Swapping side chains on a minibinder against an OsmC family protein

The target is an OsmC family protein from Actinomycetes, possibly a single domain of it.

Target sequence: MTVVYQTTATSTGEGRNGRSRTDDGVLDLALTTPRPGAGPGDPTNPEQLFAAGYAACFHSALKNLAKAAGVDATDSSVSVQIGLVKGEDGFHLAAAITGELPRADRAAAADLLEQAHQRCPYSKAIRGNVEVTLSVRDA

The starting design is a minibinder of 73 residues: GKFPYSIEEMYERFKELNREAIRLPRKKAIPKLKEALEILEEALERTDDESMKIKLNFDINVVKNNIEHLEKQ

A model of the two together, with the target as the first chain:
């Protein structure tokens, strides 16, 4: 195995009400607990960061697989829903992924989503721990 | 209830129905998703496991939103 890329992020302050920065300064983010009425320019949270990273990573895997299969992924999108849920043994994540491939039929899109879920590093990292429900959004 | 299966077996059936539904044309996908939703809702009613309740509630919301989206098309 070879490390192809490595990055470090550091959290300071109060964690979910703190600051998170990558060593290269590309990310420098304020965090706060979500409130009703939150919008553009407000601090983020760990769930948004997980969802954003997962959506991008999954979408890249999906587009690569579509290319290999000869399926047109133009104008495709991937949405990742992340829930932070509390149970008896503490907090857990729940996850669902929705794909939209306007230039493909639902069966082809479904096949690609399932393959992307096998290949995506985020999916591999949580397999066996967080069940991910897949959906296809029709255009 | 209507399902003589364990909660885990009902969840596996939900997963299979969902996998079937996402491959179907919109018109056929909607009733299949409603069937999947019914299984989730019955499992939620029967379980005392908080971790399972959390997952079931999340998936119920996901499936309801997907049905609503498809019905608007």
């Amino acid at each position: 195995m070879t490390v192809v890329y490595q990055t470090t992020a550091t959290s300071t302050g109060e964690g979910r009400n703190g600051r998170s920065r990558t060593d290269d300064g590309v990310l420098d983010l304020a965090l706060t607990t979500p409130r009703p009425g939150a919008g553009p320019g407000d601090p983020t949270n760990p769930e948004q960061l997980f969802a954003a990273g997962y959506a991008a990573c999954f979408h890249s895997a999906l587009k690569n697989l579509a290319k290999a299969a000869g399926v047109d992924a133009t104008d495709s999108s991937v949405s990742v829903q992340i829930g932070l849920v509390k149970g008896e043994d503490g907090f857990h994540l729940a996850a669902a992924i929705t794909g939209e491939l306007p230039r493909a039929d639902r069966a082809a899109a479904a096949d690609l989503l399932e393959q992307a879920h096998q290949r995506c590093p985020y999916s591999k990292a949580i397999r066996g721990n967080v069940e991910v429900t897949l959906s296809v959004r029709d255009a | 209830g209507k399902f003589p299966y364990s909660i885990e077996e009902m969840y596996e059936r939900f997963k299979e129905l969902n996998r079937e539904a996402i491959r179907l044309p919109r018109k056929k996908a909607i009733p299949k998703l409603k069937e999947a939703l019914e299984i989730l809702e019955e499992a939620l009613e029967r379980t005392d496991d908080e971790s399972m309740k959390i997952k079931l509630n999340f998936d119920i919301n996901v499936v309801k939103n997907n049905i609503e989206h498809l019905e608007k098309q």

Nothing here is measured in a lab: the structures are computed, and every effect is judged from the predicted interface.

The binder meets the target mainly through its first and third helices. On helix 1, I22 sits between the target's helical A110 and its strand residues L134, S135 and V136, while the binder's N18 hydrogen-bonds to the backbone of L134. The binder's K15, R19 and R23 form salt bridges with the target's E131, E114 and D111, respectively. The binder backbone at A21, I22 and L24 hydrogen-bonds to the target's R106.

Helix 3 lies across the target's strands. Its F58 covers the target's Q81, G83, A94, A95 and A96, flanked by the binder's I54 and V62. Farther along, the binder's N66 and H69 meet the target's S135 and R137. Each variant is made from the best design so far, the incumbent, and compared with it.

1. Variant I54->L on the binder has a predicted affinity about level with the starting design's. Isoleucine rests against the target's V85 and K86, whereas leucine touches only V85. The two are equally large and both nonpolar, and the K86 contact apparently counts for little in this form. The starting design remains the incumbent.

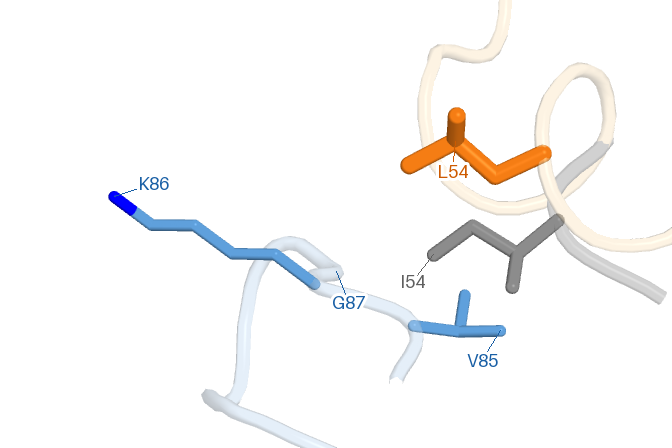
I54->L beside the target's V85, K86 and G87, with the old side chain in gray, the new one in orange and target residues in blue. Each close-up shows one of several predicted models, with close polar atoms joined by dashes; the text counts only contacts that most of the models share.

2. On this prediction, I22->V + L24->F would make binding weaker. In the incumbent, I22 spans the target's helix and strand, and both swapped residues hydrogen-bond through their backbones to the target's R106. The variant cannot be placed reliably, so its contacts are unknown. Valine may be too short here, but either swap could be responsible, and neither is kept.

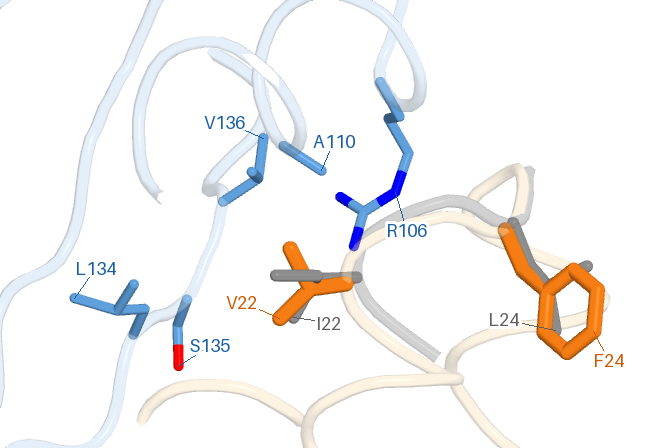
The site of I22->V + L24->F, with the target's R106, A110 and L134 to V136.

3. The I22->V + F58->Y variant is predicted to be a far worse binder than the incumbent. It alters a broadly packed residue on each contacting helix, and no trustworthy pose results. Tyrosine's hydroxyl may be hard to accommodate where F58 lies against the target's G83 and A94 to A96, though the accompanying valine prevents a clean reading.

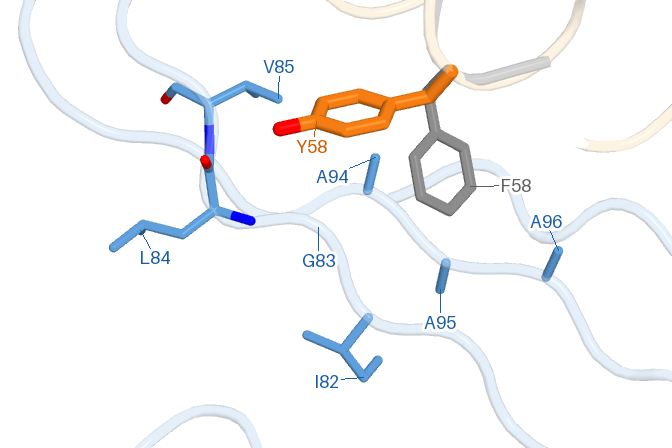
F58->Y near the target's G83, V85 and A94 to A96, with the variant overlaid on the earlier design's pose.

4. The R23->Y + N66->I variant shows better predicted binding. R23 touches the target's A110 and pairs with its D111. Tyrosine gives up the salt bridge but lies along the target helix, against A107, A110, D111 and E114, and hydrogen-bonds to E114. At binder position 66, a hydrogen bond to the target's S135 gives way to packing on the same residue. Elsewhere, the binder's Y11 leaves the target's E131. Broader packing plausibly outweighs these losses, although neither swap can be credited alone. This variant becomes the incumbent.

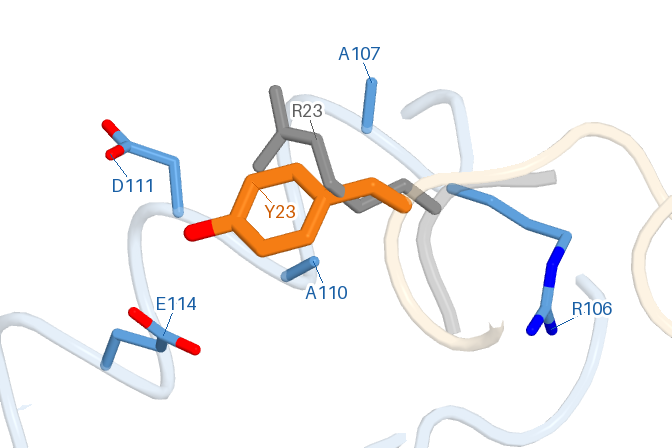
R23->Y beside the target's R106, A107, A110, D111 and E114.

5. Variant I22->F has a predicted affinity far below the incumbent's. Isoleucine fits against the target's A110 and L134 to V136, while the phenylalanine variant has no dependable placement. A likely reading is that a wide, rigid ring does not fit between helix and strand, however hydrophobic it is.

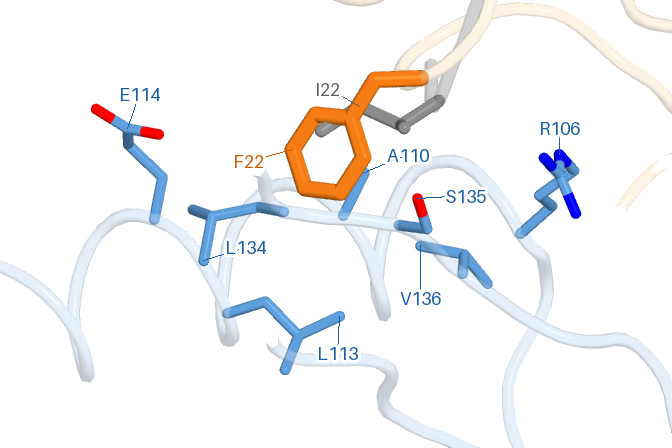
I22->F among the target's A110, L113, E114 and L134 to V136.

6. As modelled, K55->R + I66->L would make binding much weaker. Beforehand, K55 only grazes the target's A94 and E131, and I66 rests on its S135. The variant's pose is too uncertain to explain the drop. Both swaps look conservative, yet preserving charge and hydrophobicity does not preserve shape.

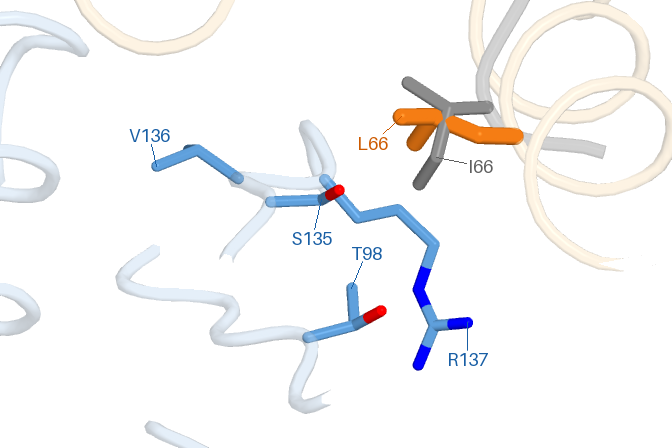
I66->L beside the target's T98, S135, V136 and R137.

7. The N18->D variant is expected to bind the target far worse than the incumbent does. N18 hydrogen-bonds to the backbone of the target's L134, and with aspartate the binder finds no convincing position. Asparagine's amide can donate a hydrogen bond, which a charged aspartate of nearly the same shape cannot. Losing that donor, or bringing a negative charge against the strand, probably explains the result.

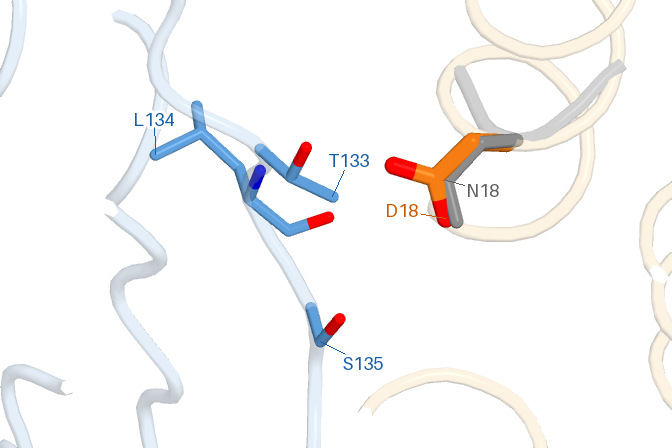
N18->D by the target's T133, L134 and S135, with the variant superimposed on the earlier design's pose.

8. The N61->L + I66->H variant shows much poorer computed binding. N61 has only a glancing contact with the target's Q81, while I66 sits against its S135, and the new contacts cannot be read with confidence. A polar ring may substitute poorly for isoleucine, but as in variant 6, a second swap clouds the blame.

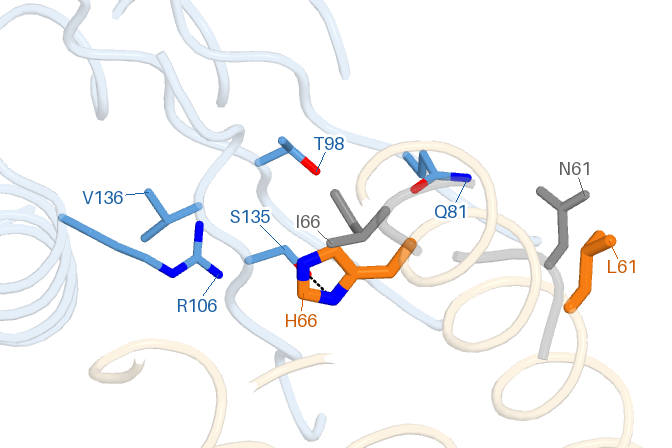
N61->L + I66->H with the target's Q81, T98, R106, S135 and V136.

9. Variant I54->Q raises predicted affinity relative to the incumbent. In that design, isoleucine packs only against the target's V85. Glutamine keeps this contact and adds a hydrogen bond to the backbone of the target's K86. Its methylene groups can pack while its amide tip bonds, which may be why it helps where leucine makes no difference. Q54 is carried forward.

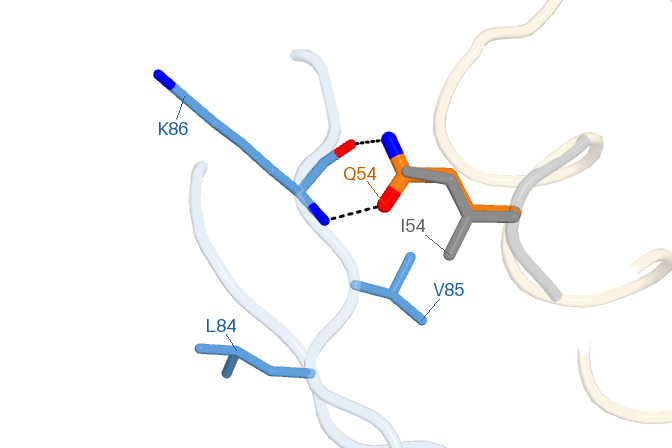
I54->Q beside the target's L84, V85 and K86.

10. On this prediction, I22->V alone would make binding much weaker. Isoleucine touches the target's A110, L134 and S135. Valine keeps A110, meets V136 and makes a backbone hydrogen bond to R106, but loses L134 and S135. The binder's R19 also stops packing against the target's E114, while its H69 gains a bond to the backbone of the target's D138. The shorter side chain seems unable to fill the space beside the strand. This isolates a swap that may also contribute to the losses in variants 2 and 3.

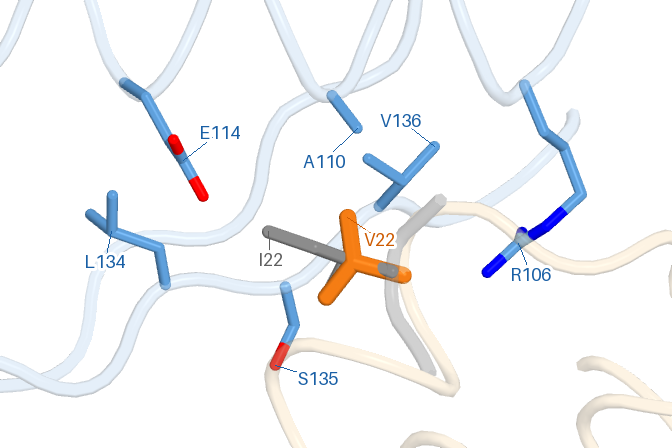
I22->V among the target's R106, A110, E114 and L134 to V136.

11. The H69->N variant is predicted to be a better binder than the incumbent. Histidine lies against the target's R137 and D138 and hydrogen-bonds to D138. Asparagine stays on R137 and bonds to the backbone of D138 instead. Elsewhere, the binder's Y23 loses its hydrogen bond to the target's E114. As at position 54, an amide meeting the target's main chain appears useful, perhaps because backbone atoms move less than side chains. N69 joins the incumbent.

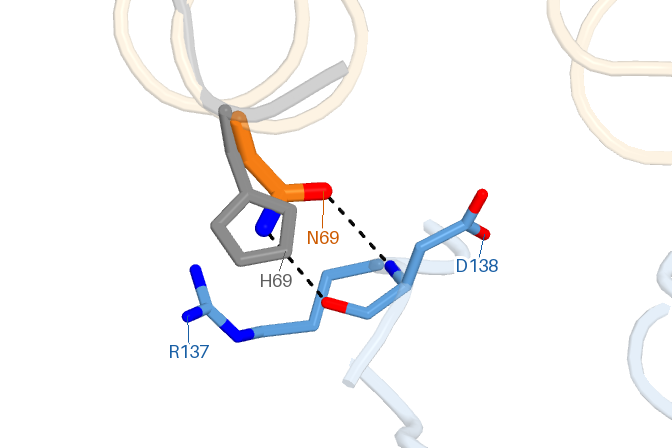
H69->N beside the target's R137 and D138.

12. The K15->N + Y23->M variant shows far poorer predicted binding. K15 packs and forms a salt bridge with the target's E131, and Y23 covers its A110, D111 and E114. No reliable pose emerges after the swaps. Neutral asparagine cannot keep a salt bridge and methionine lacks a flat ring, so either loss, or both, could matter.

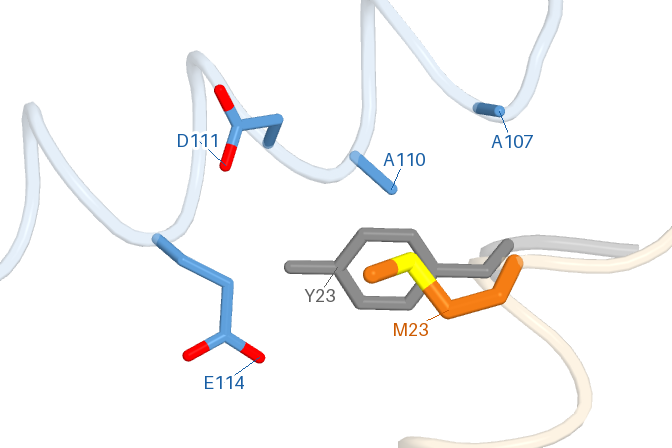
Y23->M near the target's A107, A110, D111 and E114, with the variant overlaid on the earlier design's pose.

13. Variant Y23->S + L70->F sharply lowers predicted affinity relative to the incumbent. Serine merely brushes the target's R106, A107 and A110, giving up tyrosine's contact with D111 and E114. F70 retains leucine's contacts with the target's R106 and D138 and adds R137, and the binder's I22 gains a backbone bond to R106. Uncovering the target helix looks the likelier cause, although F70 is not tested separately.

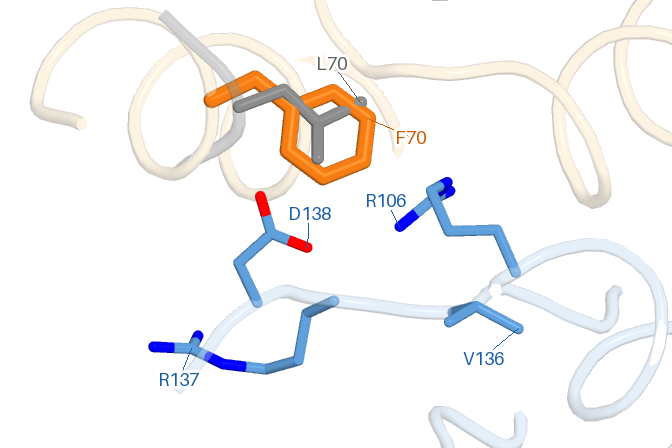
L70->F beside the target's R106, V136, R137 and D138.

14. As modelled, R19->K would leave binding essentially unchanged. Arginine forms a salt bridge with the target's E114, which the shorter lysine scarcely reaches. Either this bridge contributes little or a nearby positive charge is enough. The incumbent keeps R19.

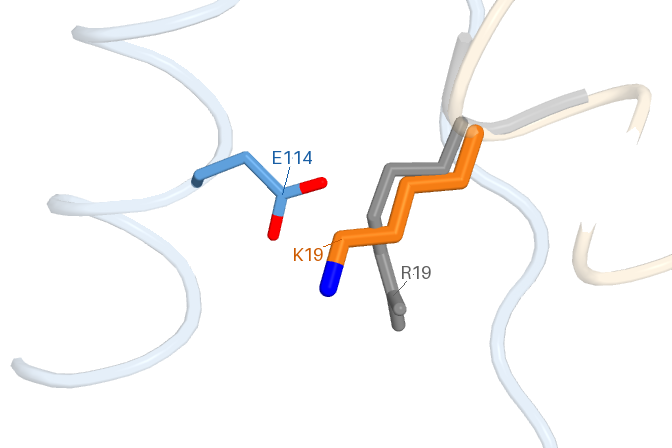
R19->K beside the target's E114.

15. The I66->D variant is computed to be a worse binder than the incumbent. Isoleucine packs against the target's S135, whereas aspartate only skims S135 and V136. The target's D138 also loses its backbone bond with the binder's N69 and its contact with the binder's Q73. A short, charged side chain here seems to loosen the end of helix 3 from the target.

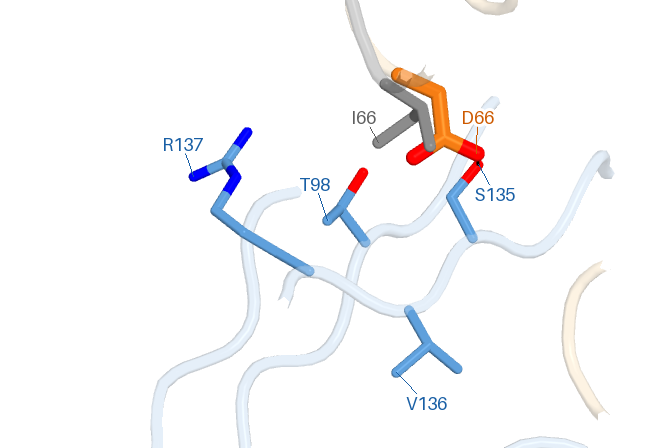
I66->D with the target's T98, S135, V136 and R137.

16. The I22->M + Q73->F variant shows better predicted binding. Methionine keeps isoleucine's contacts with the target's A110, L134 and S135 and also reaches E114 and V136. F73 lies on the target's D138, as glutamine does, and extends to A139. The binder's Y23 regains its hydrogen bond to the target's E114. A long, flexible chain may fill a space that suits neither valine nor phenylalanine, but the gain belongs to the two swaps together. Both enter the incumbent.

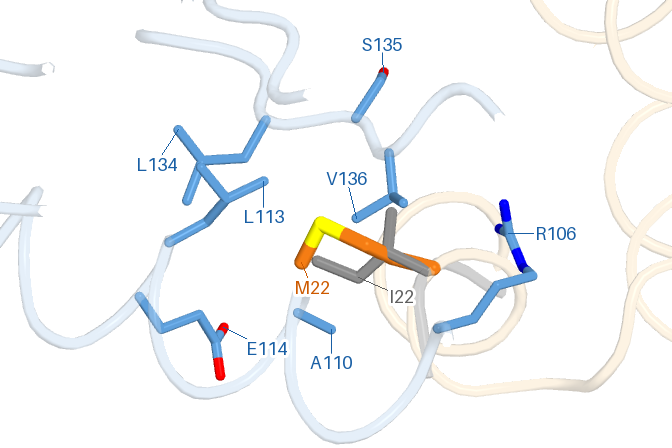
I22->M among the target's A110, L113, E114 and L134 to V136.

17. Variant V62->P leaves predicted affinity far below the incumbent's. Valine rests on the target's A96, while proline touches its Q81 instead. On helix 1, the binder's K15 stops packing against the target's E131, and Y23 loses both packing and hydrogen bond with the target's E114. Proline lacks the backbone NH that a helix relies on, so it probably distorts helix 3 and shifts the wider interface. V62 stays.

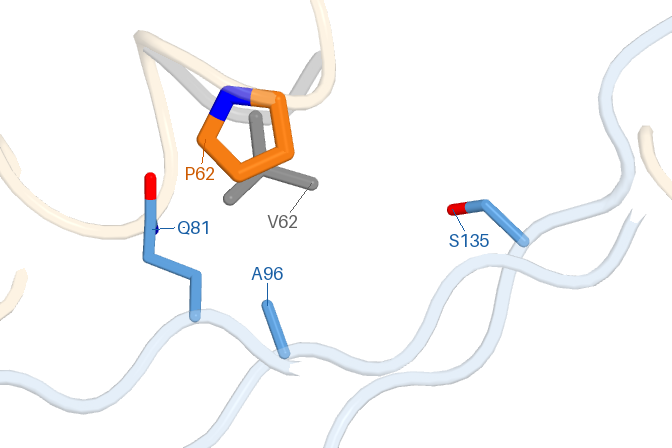
V62->P beside the target's Q81, A96 and S135.

The best design overall is variant 16, which carries I22->M + R23->Y + I54->Q + N66->I + H69->N + Q73->F. It is predicted to bind far better than the starting design, and its interface is modelled with confidence.

Final sequence: GKFPYSIEEMYERFKELNREAMYLPRKKAIPKLKEALEILEEALERTDDESMKQKLNFDINVVKNIIENLEKF

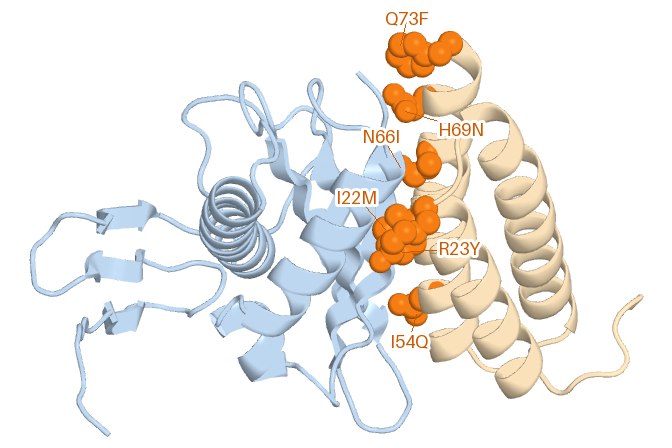
The whole final complex, with the target in pale blue, the binder in pale orange and the side chains that differ from the start as orange spheres.

The predictions favor a binder that packs closely over this target's helix and strands. On binder helix 1, position 22 calls for a nonpolar side chain with reach, methionine or isoleucine, and position 23 is best served among those tried by tyrosine, lying along the target's A107 to E114. On helix 3, the best design sets F58 and V62 against the target's small strand residues and I66 against its S135, with L70 and the following loop's F73 by the target's D138. Several of these choices rest on paired swaps and remain tentative.

The predictions also favor neutral amides that reach the target's backbone: binder N18 to L134, Q54 to K86 and N69 to D138, each supported by a single swap. The binder's K15, R19 and R26 form salt bridges with the target's E131, E114 and D138, though lysine serves about as well at 19. They argue against valine or phenylalanine at binder position 22, aspartate at 18 or 66 and proline at 62, and, less certainly, against removing the ring at 23.